Engineer: The target is COG2929, from a hydrothermal vent metagenome, possibly one domain of the protein: MDFEWDENKNKENIKNRNLDFKDVIPVFFDKNAVSYEDDRFHYPDGQRIIIIGESNNRLLYVAYAEIAEGKIIRIISARKAVKQDIQRYQRGY

The starting nanobody, numbered sequentially along its chain, is: QVQLVESGGGLVQAGGSLRLSCAASGATISDLLMTWFRQAPGKEREFVAAVMSSGDITTYLPSVKGRFTISRDNAKNTVYLQMSSLKPEDTAVYYCGGTTGPPLGSEEAYDYWGQGTQVTVSS

The two are predicted to dock like this:
């Protein structure tokens, strides 16, 4: 199992949010992380999964997809958690 | 069935080094994300380091970053944890685990576990 992303999307994420996708990876190893499927939007390349977890003492909201039958995690976007995300993380769902 | 066997633990003084190995048998680990966890007495098992199936991407617990290096040798079906600048708080049983998918931070997500190797760091 491995990680991948669109490098242009990562450059945009660094520029606009000061978040490099490389520094997002620890979120996936947070034992308290909460995840759910994002059914609000339809995407051409499949369903998005949201994970909320910690990286470098920051709580992050990360959108990703599982591709290649779950063998690859594709990071799509990342941002700092907002109030609703913090509430999900603290509640555990 | 896959068996994981950790080795290389022991007693070491603070500032010392150890190299842990996790040898797999019964199947190849080349497609697995491989992870080291540790568990100190009276504490929950905590993530230490992970190496992706390609070997190109690694990630670490912040308190060990710069001191520990995870690597894999898929030809030898083995994962390593090089530990240096060891501290008494690194004292724990170290386990290796393997998974094909998320969630990666929960013990329940790991399909394969070793029996662990004890690391004791004295001051």
């Amino acid at each position: 199992m491995d990680f991948e992303w669109d490098e242009n999307k990562n450059k945009e994420n660094i520029k606009n949010r000061n978040l490099d996708f490389k520094d997002v990876i620890p979120v996936f190893f947070d034992k308290n992380a909460v995840s759910y499927e994002d059914d609000r939007f339809h995407y051409p390349d499949g369903q998005r999964i949201i994970i909320i977890g910690e990286s470098n003492n920051r709580l992050l909201y990360v959108a990703y997809a599982e591709i290649a039958e779950g063998k690859i995690i594709r990071i799509i976007s990342a941002r700092k958690a907002v109030k609703q995300d913090i509430q999900r993380y603290q509640r555990g769902y | 069935q896959v068996q994981l066997v950790e080795s290389g633990g022991g007693l070491v003084q603070a500032g010392g080094s150890l190299r842990l190995s996790c040898a797999a048998s019964g199947a190849t680990i080349s497609d697995l994300l491989m992870t080291w966890f540790r568990q100190a007495p009276g504490k929950e098992r905590e993530f230490v380091a992970a190496v992706m199936s390609s070997g190109d991407i690694t990630t670490y617990l912040p308190s060990v970053k710069g001191r520990f290096t995870i690597s894999r040798d898929n030809a030898k079906n083995t994962v390593y944890l090089q530990m240096s600048s060891l501290k008494p708080e690194d004292t724990a049983v170290y386990y290796c685990g393997g998974t094909t998918g998320p969630p990666l931070g929960s013990e329940e997500a790991y399909d394969y576990w070793g029996q662990g190797t004890q690391v004791t760091v004295s001051s």

Analyst: All structures and outcomes here are computed predictions, with no binding measurements behind them.

Engineer: In the binder's CDR3, Pro102 rests against target Ile73. Would Pro102Val bind any differently?

Analyst: Yes, it is predicted to bind more strongly and becomes the running best. Valine keeps Ile73 and adds target Met1, so its branched side chain probably fills this hydrophobic spot better.

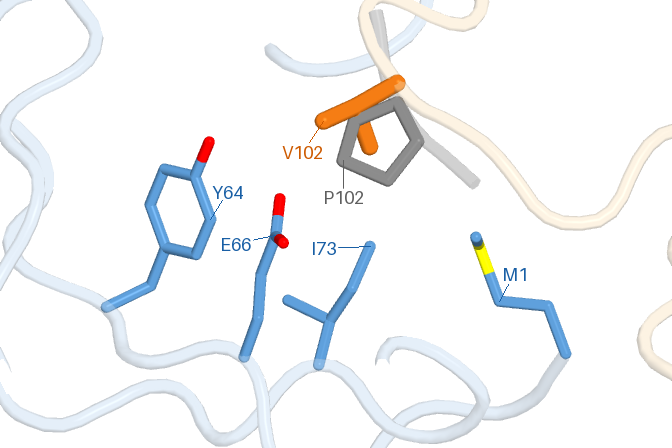
Pro102Val, with the old side chain gray, the new one orange, and target Met1, Tyr64, Glu66 and Ile73 blue. Only one of the repeated predictions is pictured each time, with dashes for its possible hydrogen bonds; the discussion ignores those that don't recur across predictions.

Engineer: Next door, binder Pro103 only grazes target Phe28. Does Pro103Asn gain affinity?

Analyst: No, predicted affinity falls, so proline stays. Asparagine also grazes Phe28, but binder Val102 loses target Met1 and Ile73, and binder Leu104 loses target Phe3. Proline's rigidity may hold its neighbours in place.

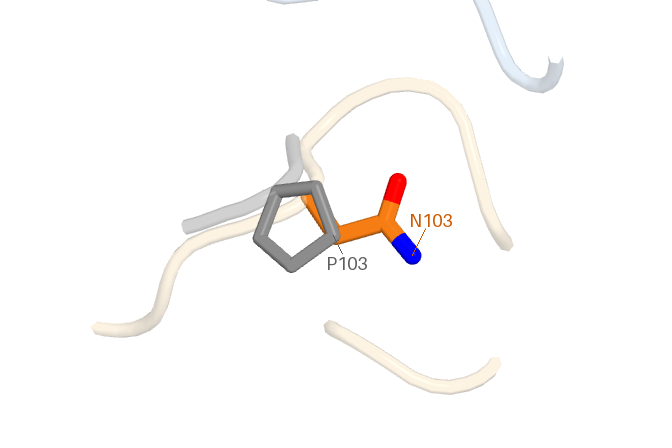
Pro103Asn, with no target residue near enough to draw.

Engineer: Suppose we introduce Ala109Tyr, at a CDR3 position with no lasting target contact. What happens?

Analyst: Binding is expected to weaken, so it is dropped. Tyrosine finds no steady partner either. The loop gains contacts with target Glu66 and Phe29 but loses some with Met1 and Phe3, suggesting an unfavorable rearrangement.

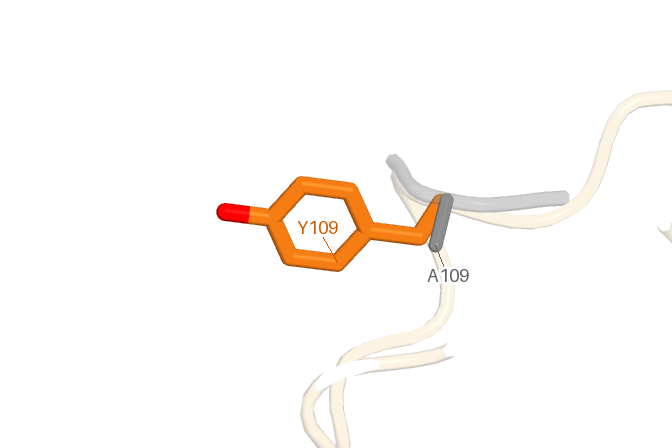
Ala109Tyr, with no target residue within drawing range.

Engineer: Binder Gly101 brushes target Met1. Is Gly101Arg an improvement?

Analyst: No, it is a predicted regression and is set aside. Arginine still only brushes Met1. Binder Asp31 gains a salt bridge to target Lys71 and binder Val102 reaches target Phe28, so the contacts don't explain the loss.

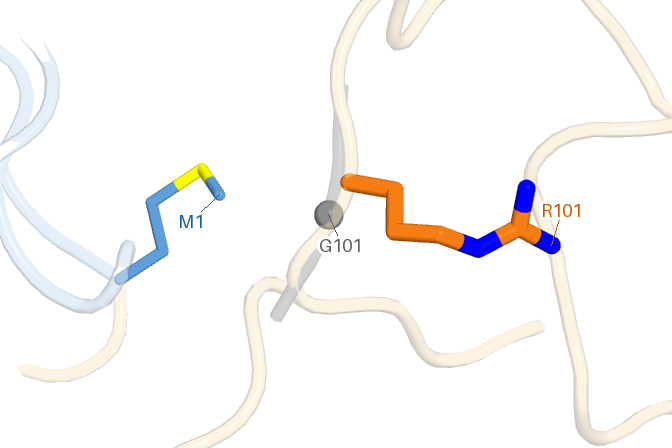
Gly101Arg beside target Met1.

Engineer: Binder Thr100 lightly touches target Met1 and Gly70. Is Thr100Ser better, worse or equivalent?

Analyst: Equivalent in the prediction, so the running best stands. Serine makes the same faint contacts, suggesting that threonine's methyl group contributes little.

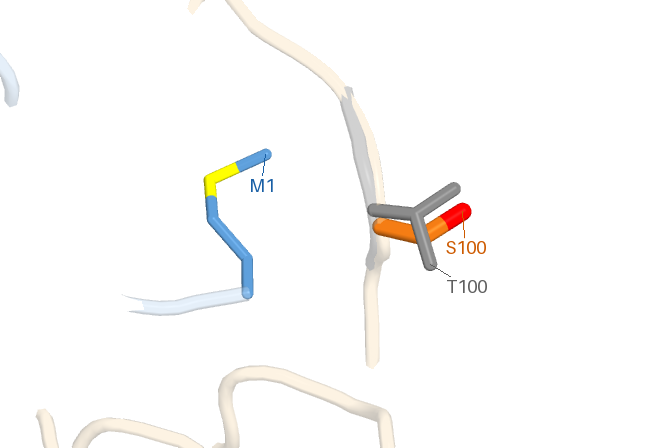
Thr100Ser beside target Met1.

Engineer: How does Ala50Val + Thr99Asn + Thr100Met + Leu104His affect the bound state? Binder Ala50 sits against target Phe29, and both threonines skim Met1. Binder Leu104 covers target Met1, Phe3, Phe28 and Phe29, with a backbone hydrogen bond to Phe28.

Analyst: The modelled complex is greatly destabilised, and the set is discarded. No reliable binding arrangement emerges, and no single mutation can be blamed.

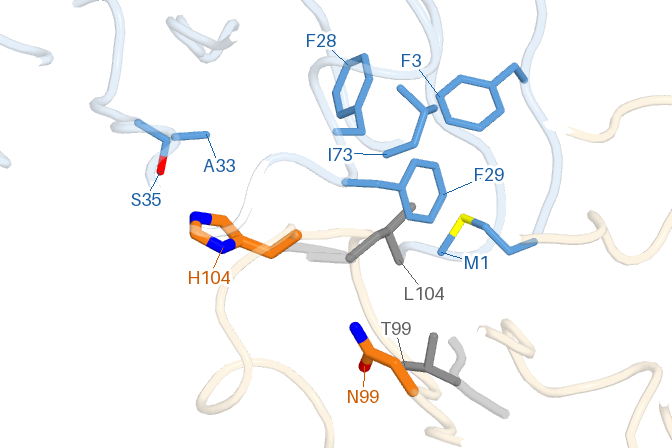
Leu104His and Thr99Asn amid target residues including Met1, Phe3, Phe28 and Phe29.

Engineer: In CDR2, Ser53 lies against target Met1 and hydrogen-bonds to its backbone through both main chain and hydroxyl. Would Ser53Ala change binding?

Analyst: Yes, predicted binding is weaker, so serine stays. Alanine preserves the packing and the main-chain bond, which points to the missing hydroxyl bond as the cost.

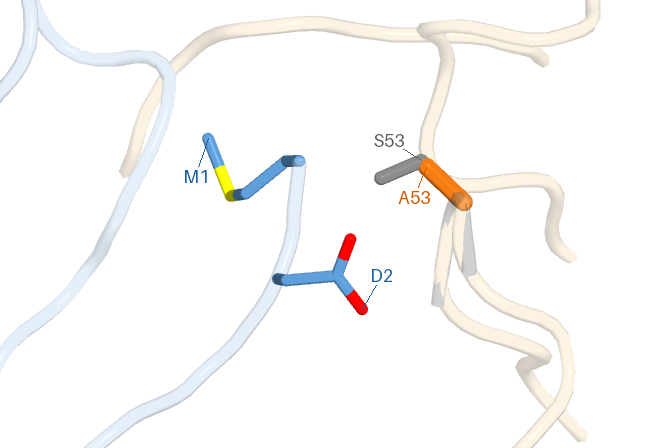
Ser53Ala beside target Met1 and Asp2.

Engineer: Does Leu33Phe + Ser54Arg + Thr59Ser + Leu104Ser raise affinity? Binder Leu33 contacts target Met1 and Phe29, Ser54 hydrogen-bonds to target Asp2, Thr59 meets target Ile25 and Phe29, and Leu104 covers the target's Met1 and three phenylalanines.

Analyst: No, computed affinity drops, and the running best is unchanged. Arg54 gains a salt bridge to Asp2, but Phe33 trades Phe29 for target Phe3, Ser59 loses Ile25, and Ser104 retains only glancing contacts. Binder Asp31 also loses its backbone bond to Met1. The losses may outweigh the gains, though individual effects can't be separated.

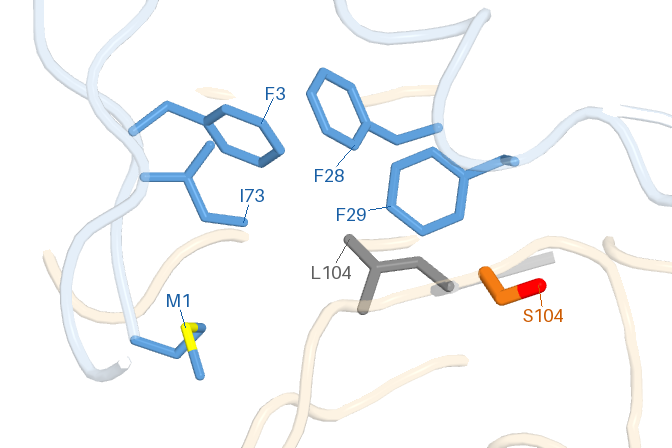
Leu104Ser with target Met1, Phe3, Phe28, Phe29 and Ile73.

Engineer: Suppose binder Thr59, lying against target Ile25 and Phe29, changes alone. What would Thr59Asp do?

Analyst: It would probably weaken binding greatly, so threonine stays. The binder can no longer be placed with confidence. A likely reason is the cost of burying a charge against hydrophobic side chains.

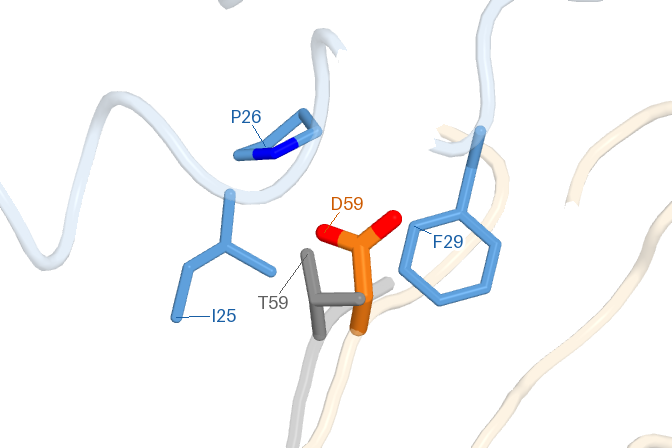
Thr59Asp with target Ile25, Pro26 and Phe29.

Engineer: Is Leu33Val + Thr100Ser + Gly101Arg + Ser106Arg an improvement? Binder Leu33 contacts target Met1 and Phe29, positions 100 and 101 graze Met1, and Ser106 has no steady partner.

Analyst: Yes, a predicted improvement, and all four enter the running best. Val33 keeps both partners, while Ser100 and Arg101 remain peripheral. Arg106 lies against target Lys31 and hydrogen-bonds to the backbones of target Lys31 and Ala33. Binder Met52 gains Met1, while Leu104 loses target Met1 and Phe3. Arg106's reach plausibly helps, but no design isolates it.

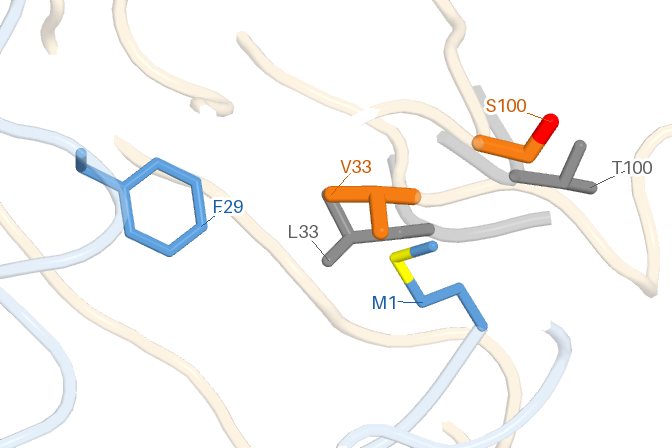
Leu33Val and Thr100Ser with target Met1 and Phe29.

Engineer: In CDR1, Leu32 scarcely reaches target Met1. Does Leu32Val make a better, worse or equivalent binder?

Analyst: A worse one, by prediction, so leucine stays. Valine's contact is just as faint, and binder Pro103 gains target Ala33. Neither accounts for the decline.

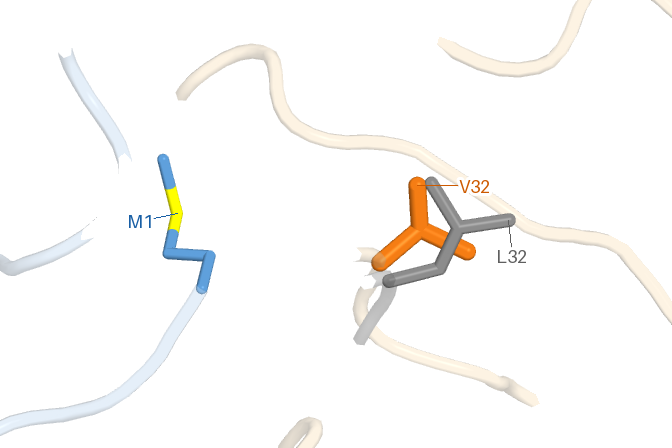
Leu32Val beside target Met1.

Engineer: Binder Val33 nestles against target Met1 and Phe29. What does Val33Tyr do to the bound state?

Analyst: It strongly destabilises the modelled complex, so valine stays. Tyrosine keeps Met1 but swaps Phe29 for target Ile73. A backbone bond to Met1 shifts from binder Asp31 to Ser30, while binder Met52 loses Met1 and Ile57 loses target Phe3. The ring is probably too bulky here.

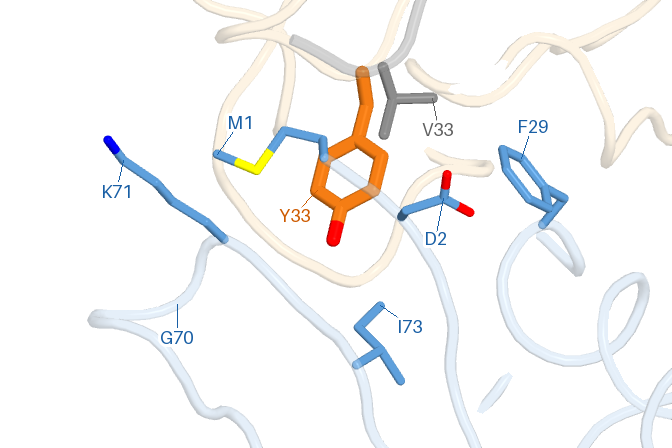
Val33Tyr amid target residues including Met1, Phe29 and Ile73.

Engineer: In CDR2, Met52 spans target Met1, Asp2, Phe3 and Phe29. Would Met52Leu bind differently?

Analyst: Yes, far more weakly in the prediction, so methionine stays. Leucine misses Phe29 and binder Thr59 loses target Ile25, despite new contacts elsewhere with Met1 and Asp2. Methionine's flexible, unbranched chain seems to fit where leucine cannot.

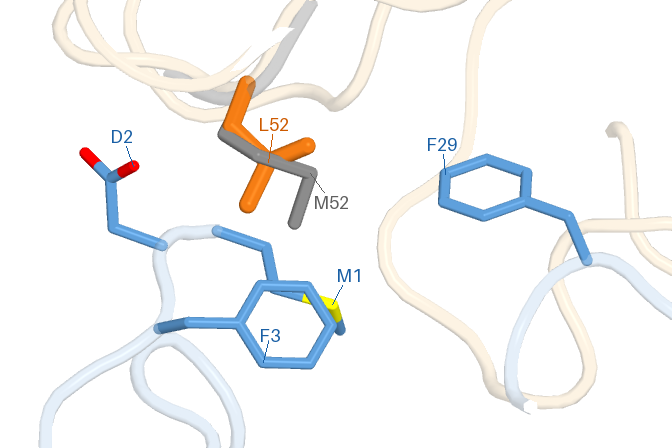
Met52Leu with target Met1, Asp2, Phe3 and Phe29.

Engineer: Binder Leu104 now lies against target Phe28 and Phe29, with a backbone bond to Phe28. Does Leu104Ser alone gain affinity?

Analyst: Yes, predicted affinity improves, making this the running best. Serine only grazes those rings, but binder Pro103 gains Phe29 and Val102 gains target Glu66. Some contacts go, including binder Glu44's salt bridge to target Lys31. A smaller residue may let the loop settle better.

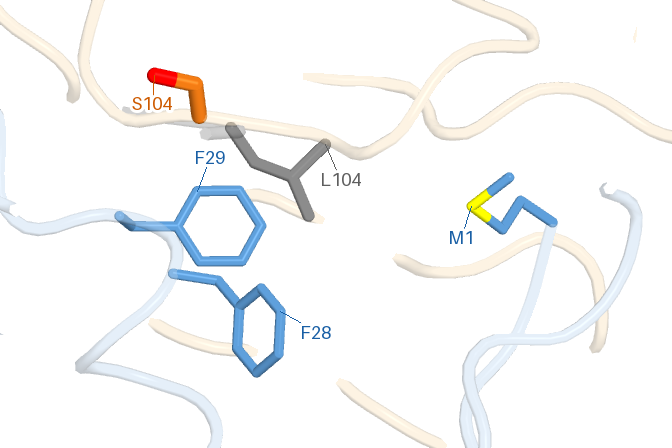
Leu104Ser with target Met1, Phe28 and Phe29.

Engineer: Binder Gly105 skims target Phe28, Phe29 and Lys31. What would happen with Gly105Asn?

Analyst: Binding is expected to weaken sharply, so glycine stays. There is no dependable complex to inspect, but this spot may lack room for a side chain or need glycine's backbone freedom.

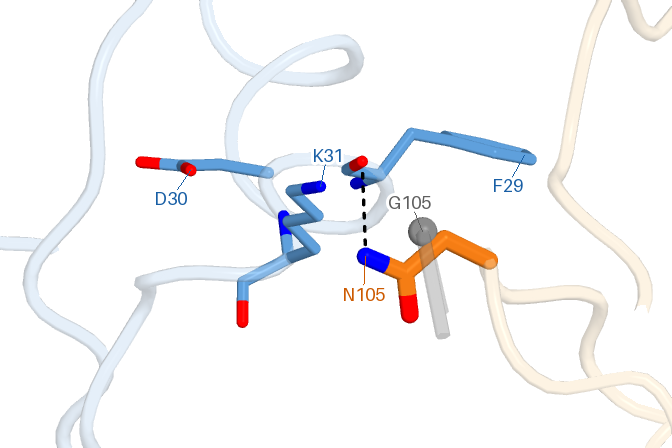
Gly105Asn with target Phe29, Asp30 and Lys31.

Engineer: Binder Ser104 just brushes target Phe28 and Phe29. Does Ser104Tyr improve binding?

Analyst: No, it is a large predicted regression, so serine stays. Tyrosine presses against both rings and restores the backbone bond to Phe28. However, binder Asp31 and Ser53 lose their main-chain bonds to target Met1, Val33 loses its packing there, and Ser53 picks up target Asp2. The bulk probably pushes the binder out of register.

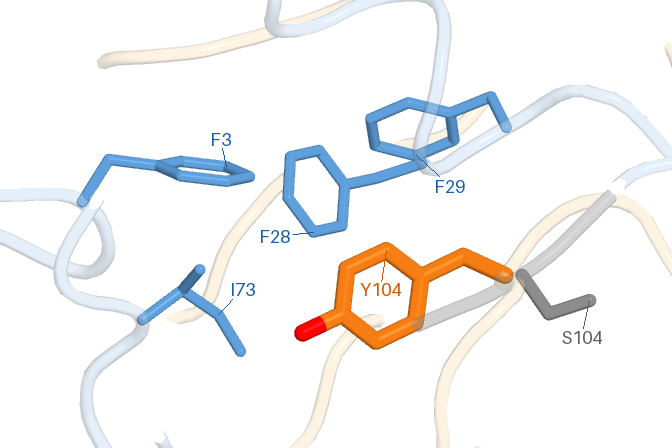
Ser104Tyr with target Phe3, Phe28, Phe29 and Ile73.

Engineer: Which design is best overall?

Analyst: The one carrying Leu33Val + Thr100Ser + Gly101Arg + Pro102Val + Leu104Ser + Ser106Arg. It has a confidently modelled interface and is predicted to bind far better than the start: QVQLVESGGGLVQAGGSLRLSCAASGATISDLVMTWFRQAPGKEREFVAAVMSSGDITTYLPSVKGRFTISRDNAKNTVYLQMSSLKPEDTAVYYCGGTSRVPSGREEAYDYWGQGTQVTVSS

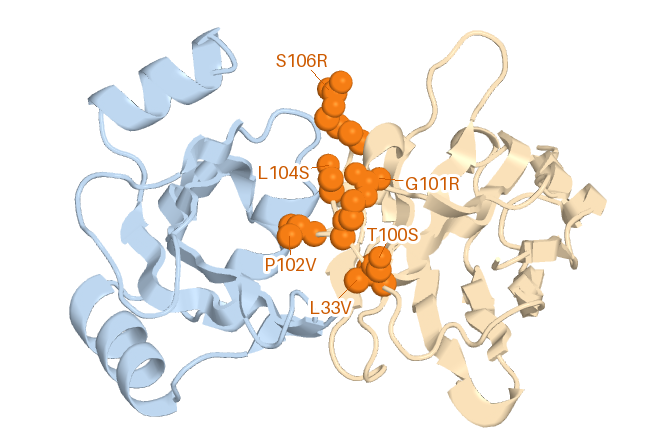
The final complex, with the target pale blue, the binder pale orange and the changed side chains as orange spheres.

Engineer: What does this target want from a binder?

Analyst: The predictions favor hydrogen bonds to the target's first two residues, from binder Asp31 and Ser53 to Met1 and from binder Ser54 to Asp2. The Ser53 hydroxyl appears worth keeping.

They also favor snug packing around target Phe3, Ile25 and Phe29, supplied by binder Phe47, Ala50, Ile57, flexible Met52 and uncharged Thr59. In CDR3, they prefer branched Val102 against target Met1 and Ile73, followed by rigid Pro103, small Ser104 and Gly105. Binder Arg106 may help by reaching target Lys31.

On the binder, they argue against tyrosine at 33 or 104, aspartate at 59, leucine at 52 and asparagine at 103 or 105. Even Leu32 and Ala109, with little or no target contact, carry a predicted cost in the replacements tried.